Design review of a minibinder against glycine cleavage system H protein

The target is glycine cleavage system H protein from Gammaproteobacteria.

Target sequence: MSNLPPQLRYTESHSWVIFEDDVLLVGITDYAQNALGDIVFVESPEDGMHYQQGQQIGMIESVKTGSDIYAPVTGKVVDVNEALINSPELINEDPYSAWIYKILPASKVEIEQLLTAKDYLNLINKN

Starting binder sequence: SSFSSSSHYRRADMSAEQRRELNELQERLYEIRKKIRRNDSPEYQEELEEIKEEFAELVEEVRQ

Structure prediction before any mutation:
Amino acid sequence: MSNLPPQLRYTESHSWVIFEDDVLLVGITDYAQNALGDIVFVESPEDGMHYQQGQQIGMIESVKTGSDIYAPVTGKVVDVNEALINSPELINEDPYSAWIYKILPASKVEIEQLLTAKDYLNLINKN
Amino acid sequence: SSFSSSSHYRRADMSAEQRRELNELQERLYEIRKKIRRNDSPEYQEELEEIKEEFAELVEEVRQ
Repeated sequence: MSNLPPQLRYTESHSWVIFEDDVLLVGITDYAQNALGDIVFVESPEDGMHYQQGQQIGMIESVKTGSDIYAPVTGKVVDVNEALINSPELINEDPYSAWIYKILPASKVEIEQLLTAKDYLNLINKN
Repeated sequence: SSFSSSSHYRRADMSAEQRRELNELQERLYEIRKKIRRNDSPEYQEELEEIKEEFAELVEEVRQ
């Protein structure tokens, strides 16, 4: 069984999400960082900008490939993790501590639609 | 104790010169991605691949 913290919510595009203090913290899953390999660059969203659910919000580049990341919910980015500018490999080291950005959700409905750990596990096991 | 993952490079294991090279490659990557988003071309895709090869060489060098 993959390491999937049960308190997190997940997306089909391999983001993890946790709701804390009225904002969502967002990163990529252990499954995703393993598939990418050595991460050398993170293009974070722009702090203060609004995004629609499913809109491309950034990207992650590894020595093997690049992968787009997508907004889990409609909302406003309110913080970006500046540690990842110089140390993108923190995502490889501990993806569930290495949040990439914080987003203020426009509504709770989209949060309720996000995958549980069990649903996400079923998703990655089908592939 | 140190960074325990032997399969991943660490910025902490880089010399000052290697960190400068990494930063320069990151800046080049950012600029080429901006160009691709604005108006992609085969020439930009070739440059992207060259930058990735330089990343791979640097990361391998750090592991040694």

Every structure and every effect on binding described here is computed, not measured.

The first step changes the binder's Q to R at position 26 and R to E at position 37, both in helix 1. Q26 hydrogen-bonds to the backbone of target V40 and rests on F41, while R37 forms a salt bridge with target E43. The pair makes for a worse predicted binder. No reliable pose emerges, but an acid facing E43 is a plausible liability.

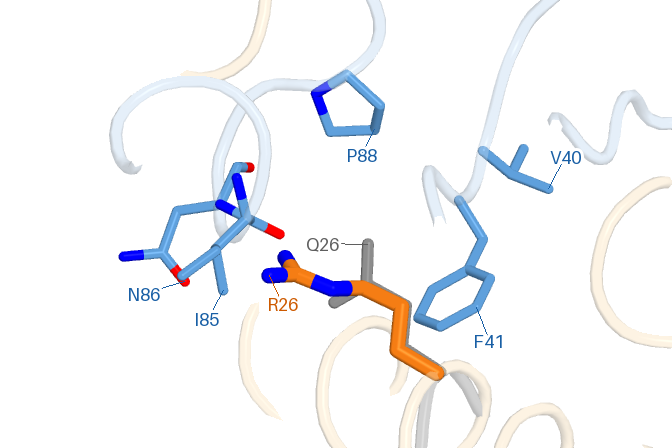
Q to R at position 26, overlaid on the earlier pose near V40, F41 and N86, with the old side chain gray, the new one orange and target residues blue. Here and below, any dashes link polar atoms that lie close in one sampled model; the description keeps to bonds found in a majority of the models.

Step 2 returns to the starting design with F to I at position 3, a loop site without steady contact, and L to K at position 29, where helix 1 lies against target F41 and E61. Given these substitutions, expected binding is greatly diminished. The placement is uncertain, though a charged lysine probably suits the ring of F41 poorly.

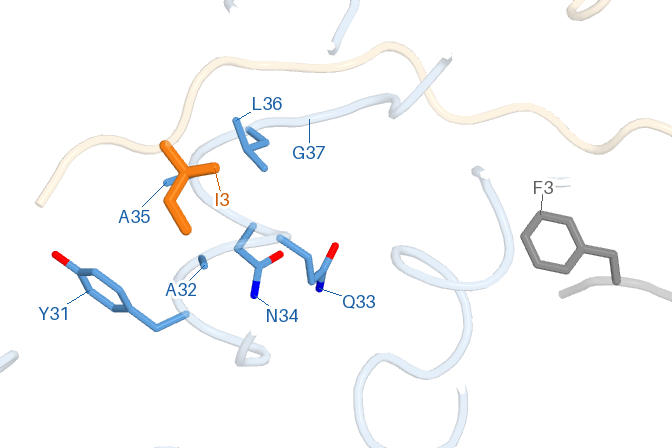
F to I at position 3, overlaid on the earlier pose near target Y31 through G37.

Step 3 puts K to E at position 52 and R to P at position 63, both in helix 2. K52 pairs with target E61, and R63 with target D38. The model expects binding to fall sharply. It cannot place the binder with confidence, and both positive partners for those acids are gone.

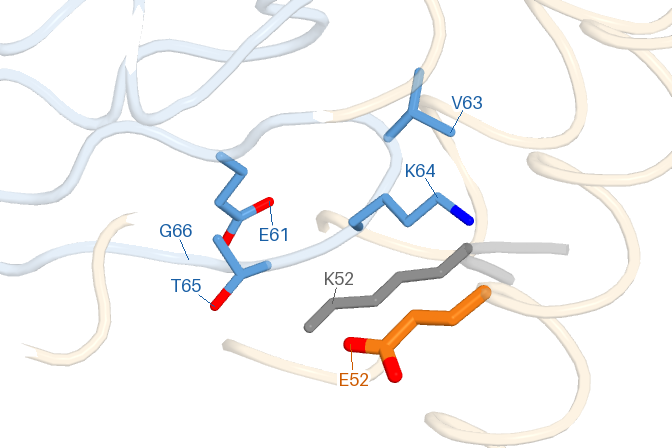
K to E at position 52, with target E61, V63, K64 and T65.

Step 4 tries S to F at position 7, a loop residue with no stable contact, and A to I at position 56, where helix 2 grazes target V63. With both present, the binder's hold is predicted to loosen. There is no dependable pose to show whether added bulk is responsible.

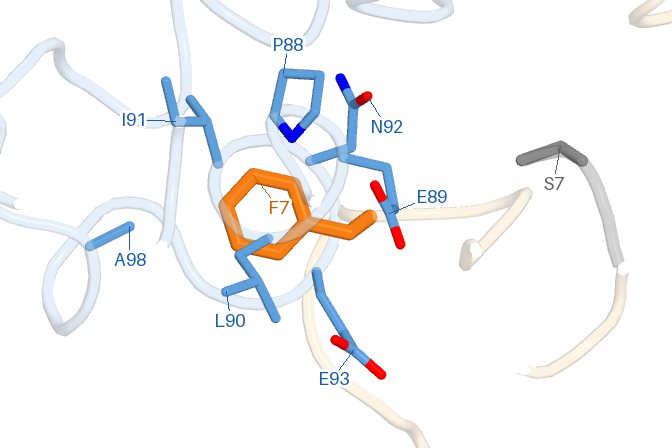
S to F at position 7, overlaid on the earlier pose near target E89, N92 and E93.

Step 5 makes R to P at position 37 and R to Q at position 63, the partners of target E43 and D38. The result is a worse predicted binder. Its position is unresolved, but neither replacement can form a salt bridge, and proline may also disturb helix 1.

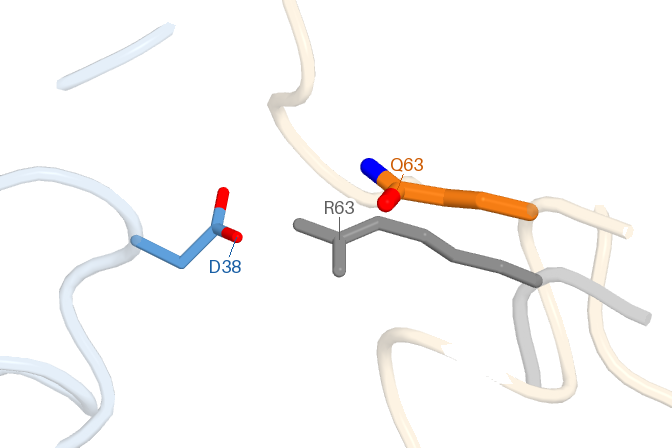
R to Q at position 63, with target D38.

Step 6 combines R to V at position 11 with R to L at position 33. Loop residue R11 leans on target N86, bonds to its backbone, and uses its own backbone to hydrogen-bond to E89. In helix 1, R33 touches target M59 and pairs with E61. Expected binding is greatly improved, and this becomes the current lead. V11 keeps the backbone bond and nestles against E89, L33 stays on M59, and binder A56 settles against target V63. Compact nonpolar side chains may fit better than the arginines, although their separate contributions are unknown.

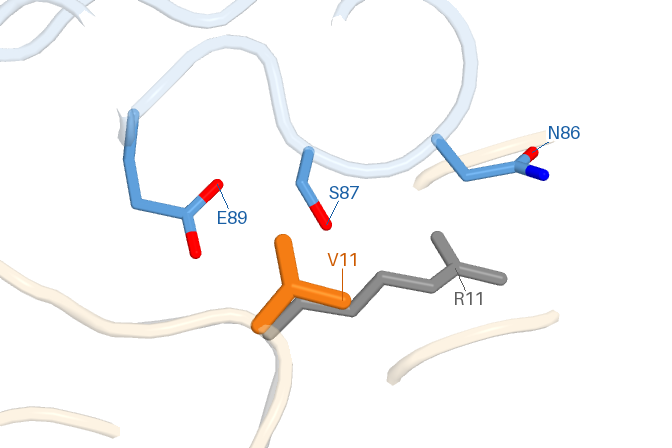
R to V at position 11, with target N86, S87 and E89.

Step 7 takes the current lead and makes H to Y at position 8 and Y to V at position 9. H8 touches target N92, while Y9 lies among target D38, I39, V40 and E89 and hydrogen-bonds to the I39 backbone. The model expects binding to fall steeply. No trustworthy pose results, but valine has neither tyrosine's reach nor its hydroxyl.

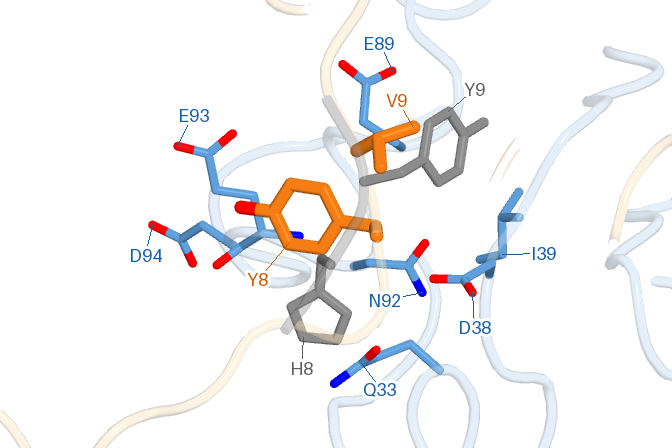
Y to V at position 9 and H to Y at position 8, overlaid on the earlier pose near target D38, I39, E89 and N92.

Step 8 makes R to K at position 37, opposite target E43, and K to E at position 52, opposite target E61. The predicted hold loosens greatly. The pose is undetermined. Since position 37 stays positive and E52 also featured in the large loss at step 3, repulsion from E61 is the likelier cause.

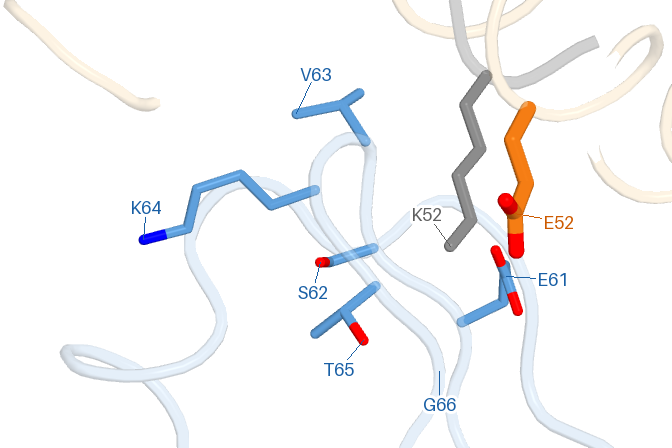
K to E at position 52, with target E61 through G66.

Step 9 introduces N to Q at position 23, a helix 1 site without lasting contact, and K to R at position 52, the partner of target E61. This makes for a better predicted binder, and both substitutions join the current lead. R52 keeps the salt bridge and extends along target V63, K64 and T65, while Q23 just brushes target N86. Arginine's broader contact is a plausible explanation, though it is not tested alone.

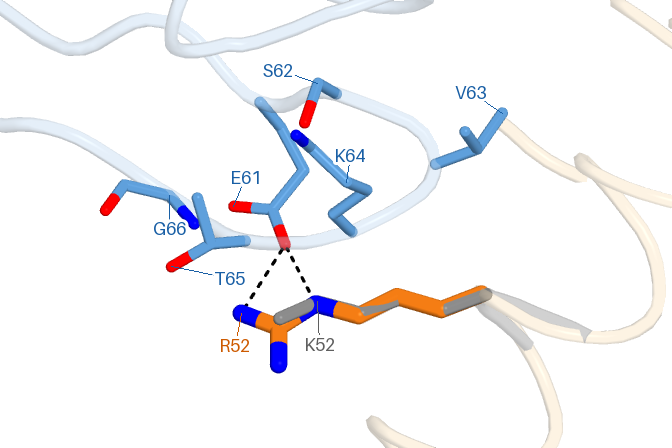
K to R at position 52, with target E61, V63, K64 and T65.

Step 10 tries L to V at position 33, against target M59, and R to I at position 37, opposite target E43. Given these, the model would expect much weaker binding. V33 still reaches M59, but I37 makes no steady contact, which suggests that the lost salt bridge matters.

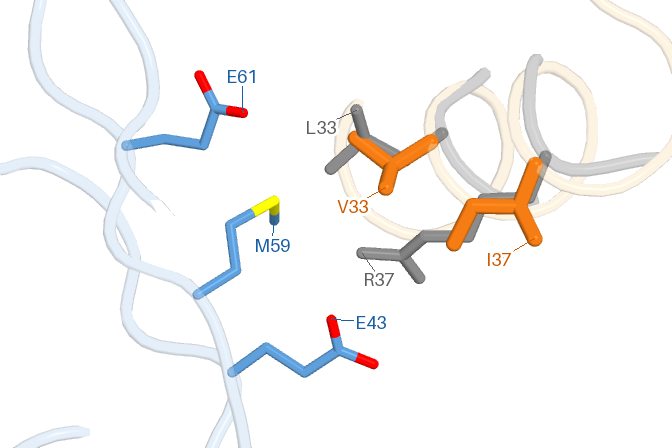
L to V at position 33 and R to I at position 37, with target E43, M59 and E61.

Step 11 makes R to A at position 10, a loop residue skimming target E89, and F to Y at position 55, where helix 2 covers target V40. Binding is expected to fall a long way. Both new residues keep the same contacts, so these do not explain the loss. A hydroxyl beside nonpolar V40, or less positive charge near E89, could be costly.

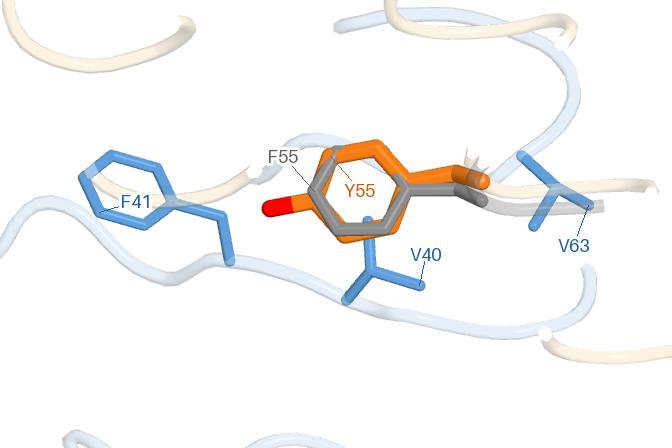
F to Y at position 55, with target V40, F41 and V63.

Step 12 changes L to M at position 48 and A to G at position 56 in helix 2. L48 grazes target E61, and A56 sits against target V63. The predicted hold stays about the same, and the current lead is kept. M48 remains marginal and G56 only skims V63, suggesting that the alanine's methyl adds little.

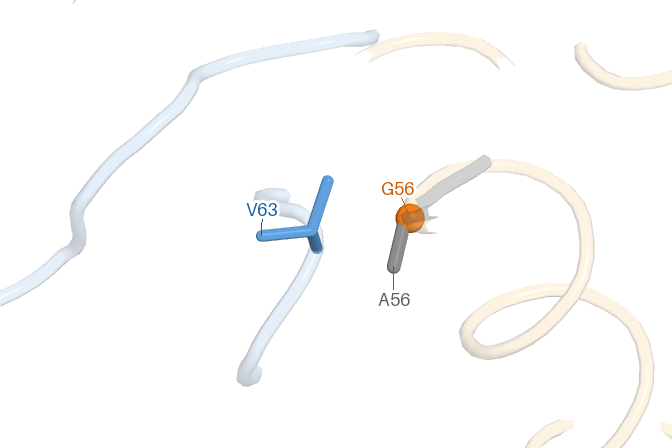
A to G at position 56, with target V63.

Step 13 pairs R to Y at position 10, lightly touching target E89, with L to A at position 29, against target F41 and E61. The outcome is a far worse predicted binder. Neither new residue holds a contact, the binder shifts, and its R52 leaves target V63 and K64. Leucine's bulk may help seat the helices.

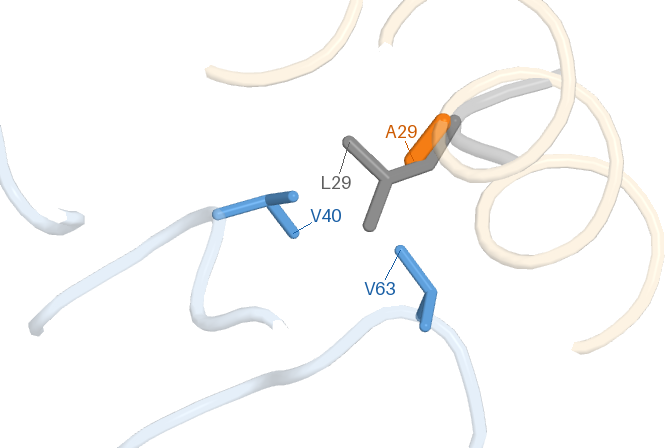
L to A at position 29, with the old binder overlaid on the new pose near target V40 and V63.

Step 14 makes Y to R at position 9, the residue bonded to the target's I39 backbone, and R to M at position 37, the partner of target E43. Expected binding is severely diminished. The model finds no convincing placement, perhaps because contacts at two separate sites are disrupted together.

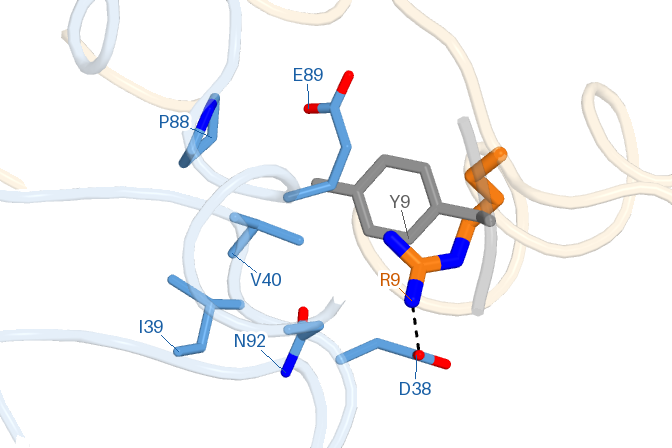
Y to R at position 9, with target D38, I39, V40 and E89.

Step 15 tries L to R at position 48, at the fringe of target E61, and V to Y at position 59, where helix 2 meets target D38 and V63. The model expects binding to drop sharply. R48 gains a salt bridge to E61 and binder R10 gains one to target E93, but Y59 touches only D38. The ring may be too large to fit against V63, and the new charge pairs do not compensate.

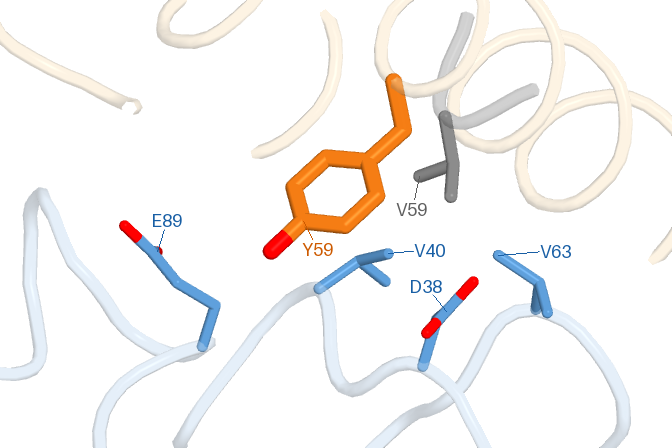
V to Y at position 59, with target D38, V40 and V63.

Step 16 makes Y to I at position 9, beside target D38, I39, V40 and E89, and E to Q at position 50, a helix 2 site with no steady contact. The hold is predicted to loosen greatly. I9 has only a backbone hydrogen bond to D38, and Q50 stays uninvolved. Although binder R10 pairs with target E93, R52 loses target V63 and K64, and A56 also loses V63. The tyrosine probably steadies the wider interface.

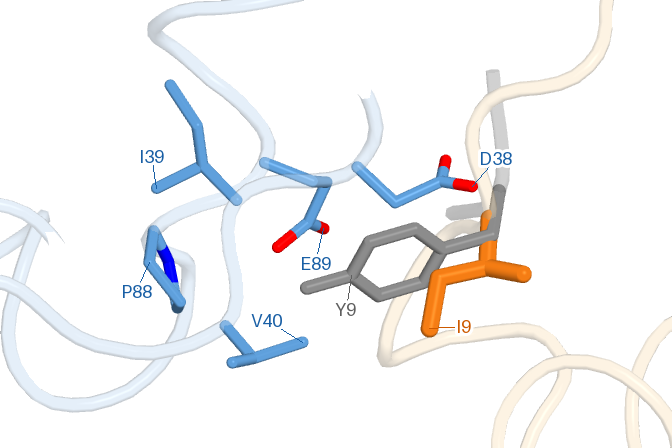
Y to I at position 9, with target D38, I39, V40 and E89.

Step 17 combines L to F at position 22, where helix 1 brushes target N86, with R to K at position 63, opposite target D38. These make for a better predicted binder, which becomes the current lead. F22 reaches target V40 and P88, K63 preserves the salt bridge, and binder Q26 adds a hydrogen bond to the backbone of target I85. The ring's new nonpolar contact is the likely benefit, though the lysine may contribute.

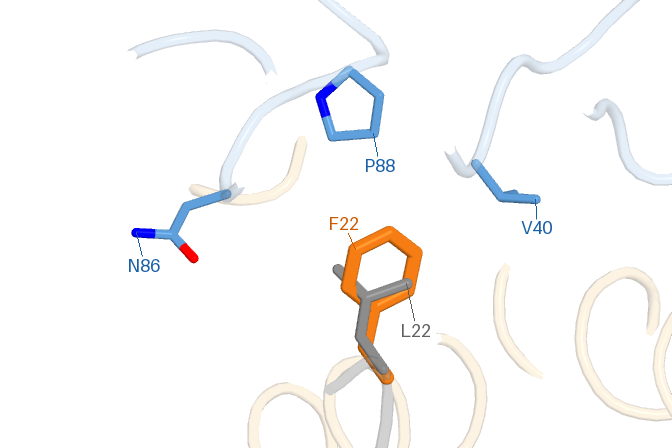
L to F at position 22, with target V40, N86 and P88.

Step 18 makes S to K at position 7, which grazes target D38, and Y to P at position 9, which spans target D38, I39, V40 and E89. The model would expect greatly diminished binding. K7 finds no stable partner, and P9 touches only D38. Losing the tyrosine appears to outweigh the relief of a like-charge approach between binder E60 and target D38.

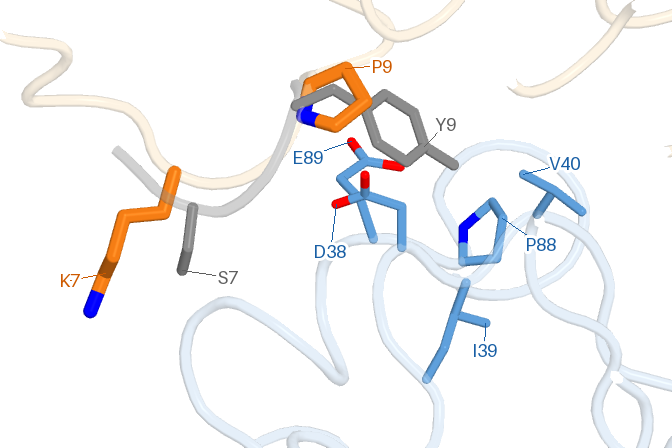
Y to P at position 9 and S to K at position 7, with target D38, I39, V40 and E89.

Step 19 tries H to G at position 8, now against target N92 and E93, and V to L at position 11, against target E89. Binding is expected to fall. G8 merely brushes target D38, while L11 keeps the backbone bond to E89 but leans on N86, as the original arginine did. Either the missing histidine contact or the longer side chain could be responsible.

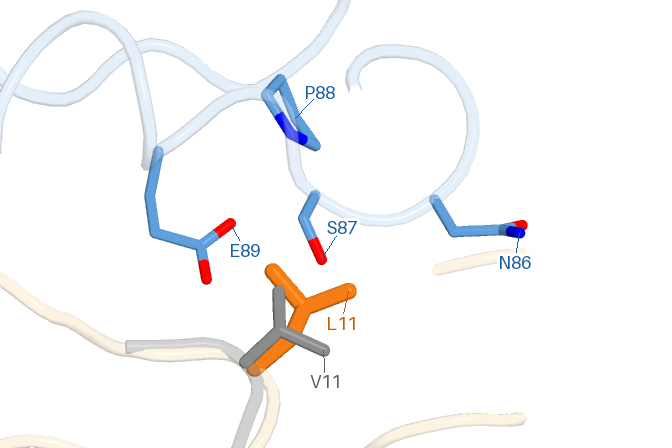
V to L at position 11, with target N86, P88 and E89.

The best design overall comes from step 17 and carries V11, F22, Q23, L33, R52 and K63. Its modelled interface is confident, and it is predicted to bind far better than the start.

Final binder sequence: SSFSSSSHYRVADMSAEQRREFQELQERLYEILKKIRRNDSPEYQEELEEIREEFAELVEEVKQ

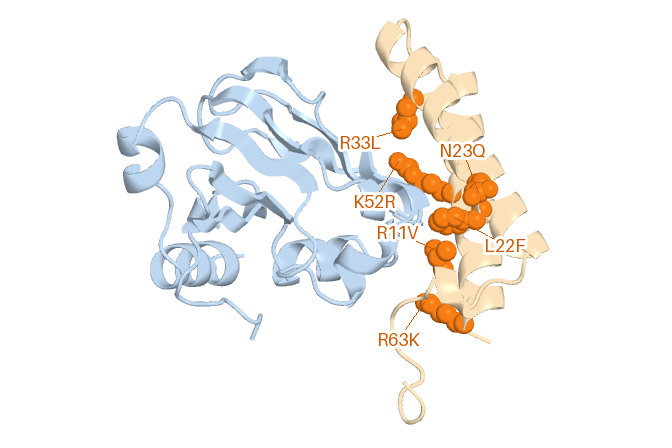
The whole final complex, with the target pale blue, the binder pale orange and side chains that differ from the start as orange spheres.

The predictions favor a binder that covers this target's nonpolar residues and meets the surrounding acids with positive charges. Because substitutions come in pairs, each single-site preference is an inference. In the binder's loop, keep Y9 for its broad contact and its bond to the target's I39 backbone, since every variant replacing it fares far worse. H8 against target N92 and E93 and a compact V11 against target E89 complete that patch.

On the helices, the favored nonpolar contacts are binder F22 on target V40 and P88, L29 and Y30 on F41, L33 on M59, F55 on V40, and a small V59 on V63. Binder Q26 supplies hydrogen bonds to the backbones of target V40 and I85. Keep basic side chains at binder positions 37, 52 and 63, facing target E43, E61 and D38, with arginine preferred at 52.

The predictions argue against acids at 37 or 52, a charged or tiny residue at 29, and tyrosine at 55 or 59. They also caution against chasing extra salt bridges at the expense of close nonpolar fit.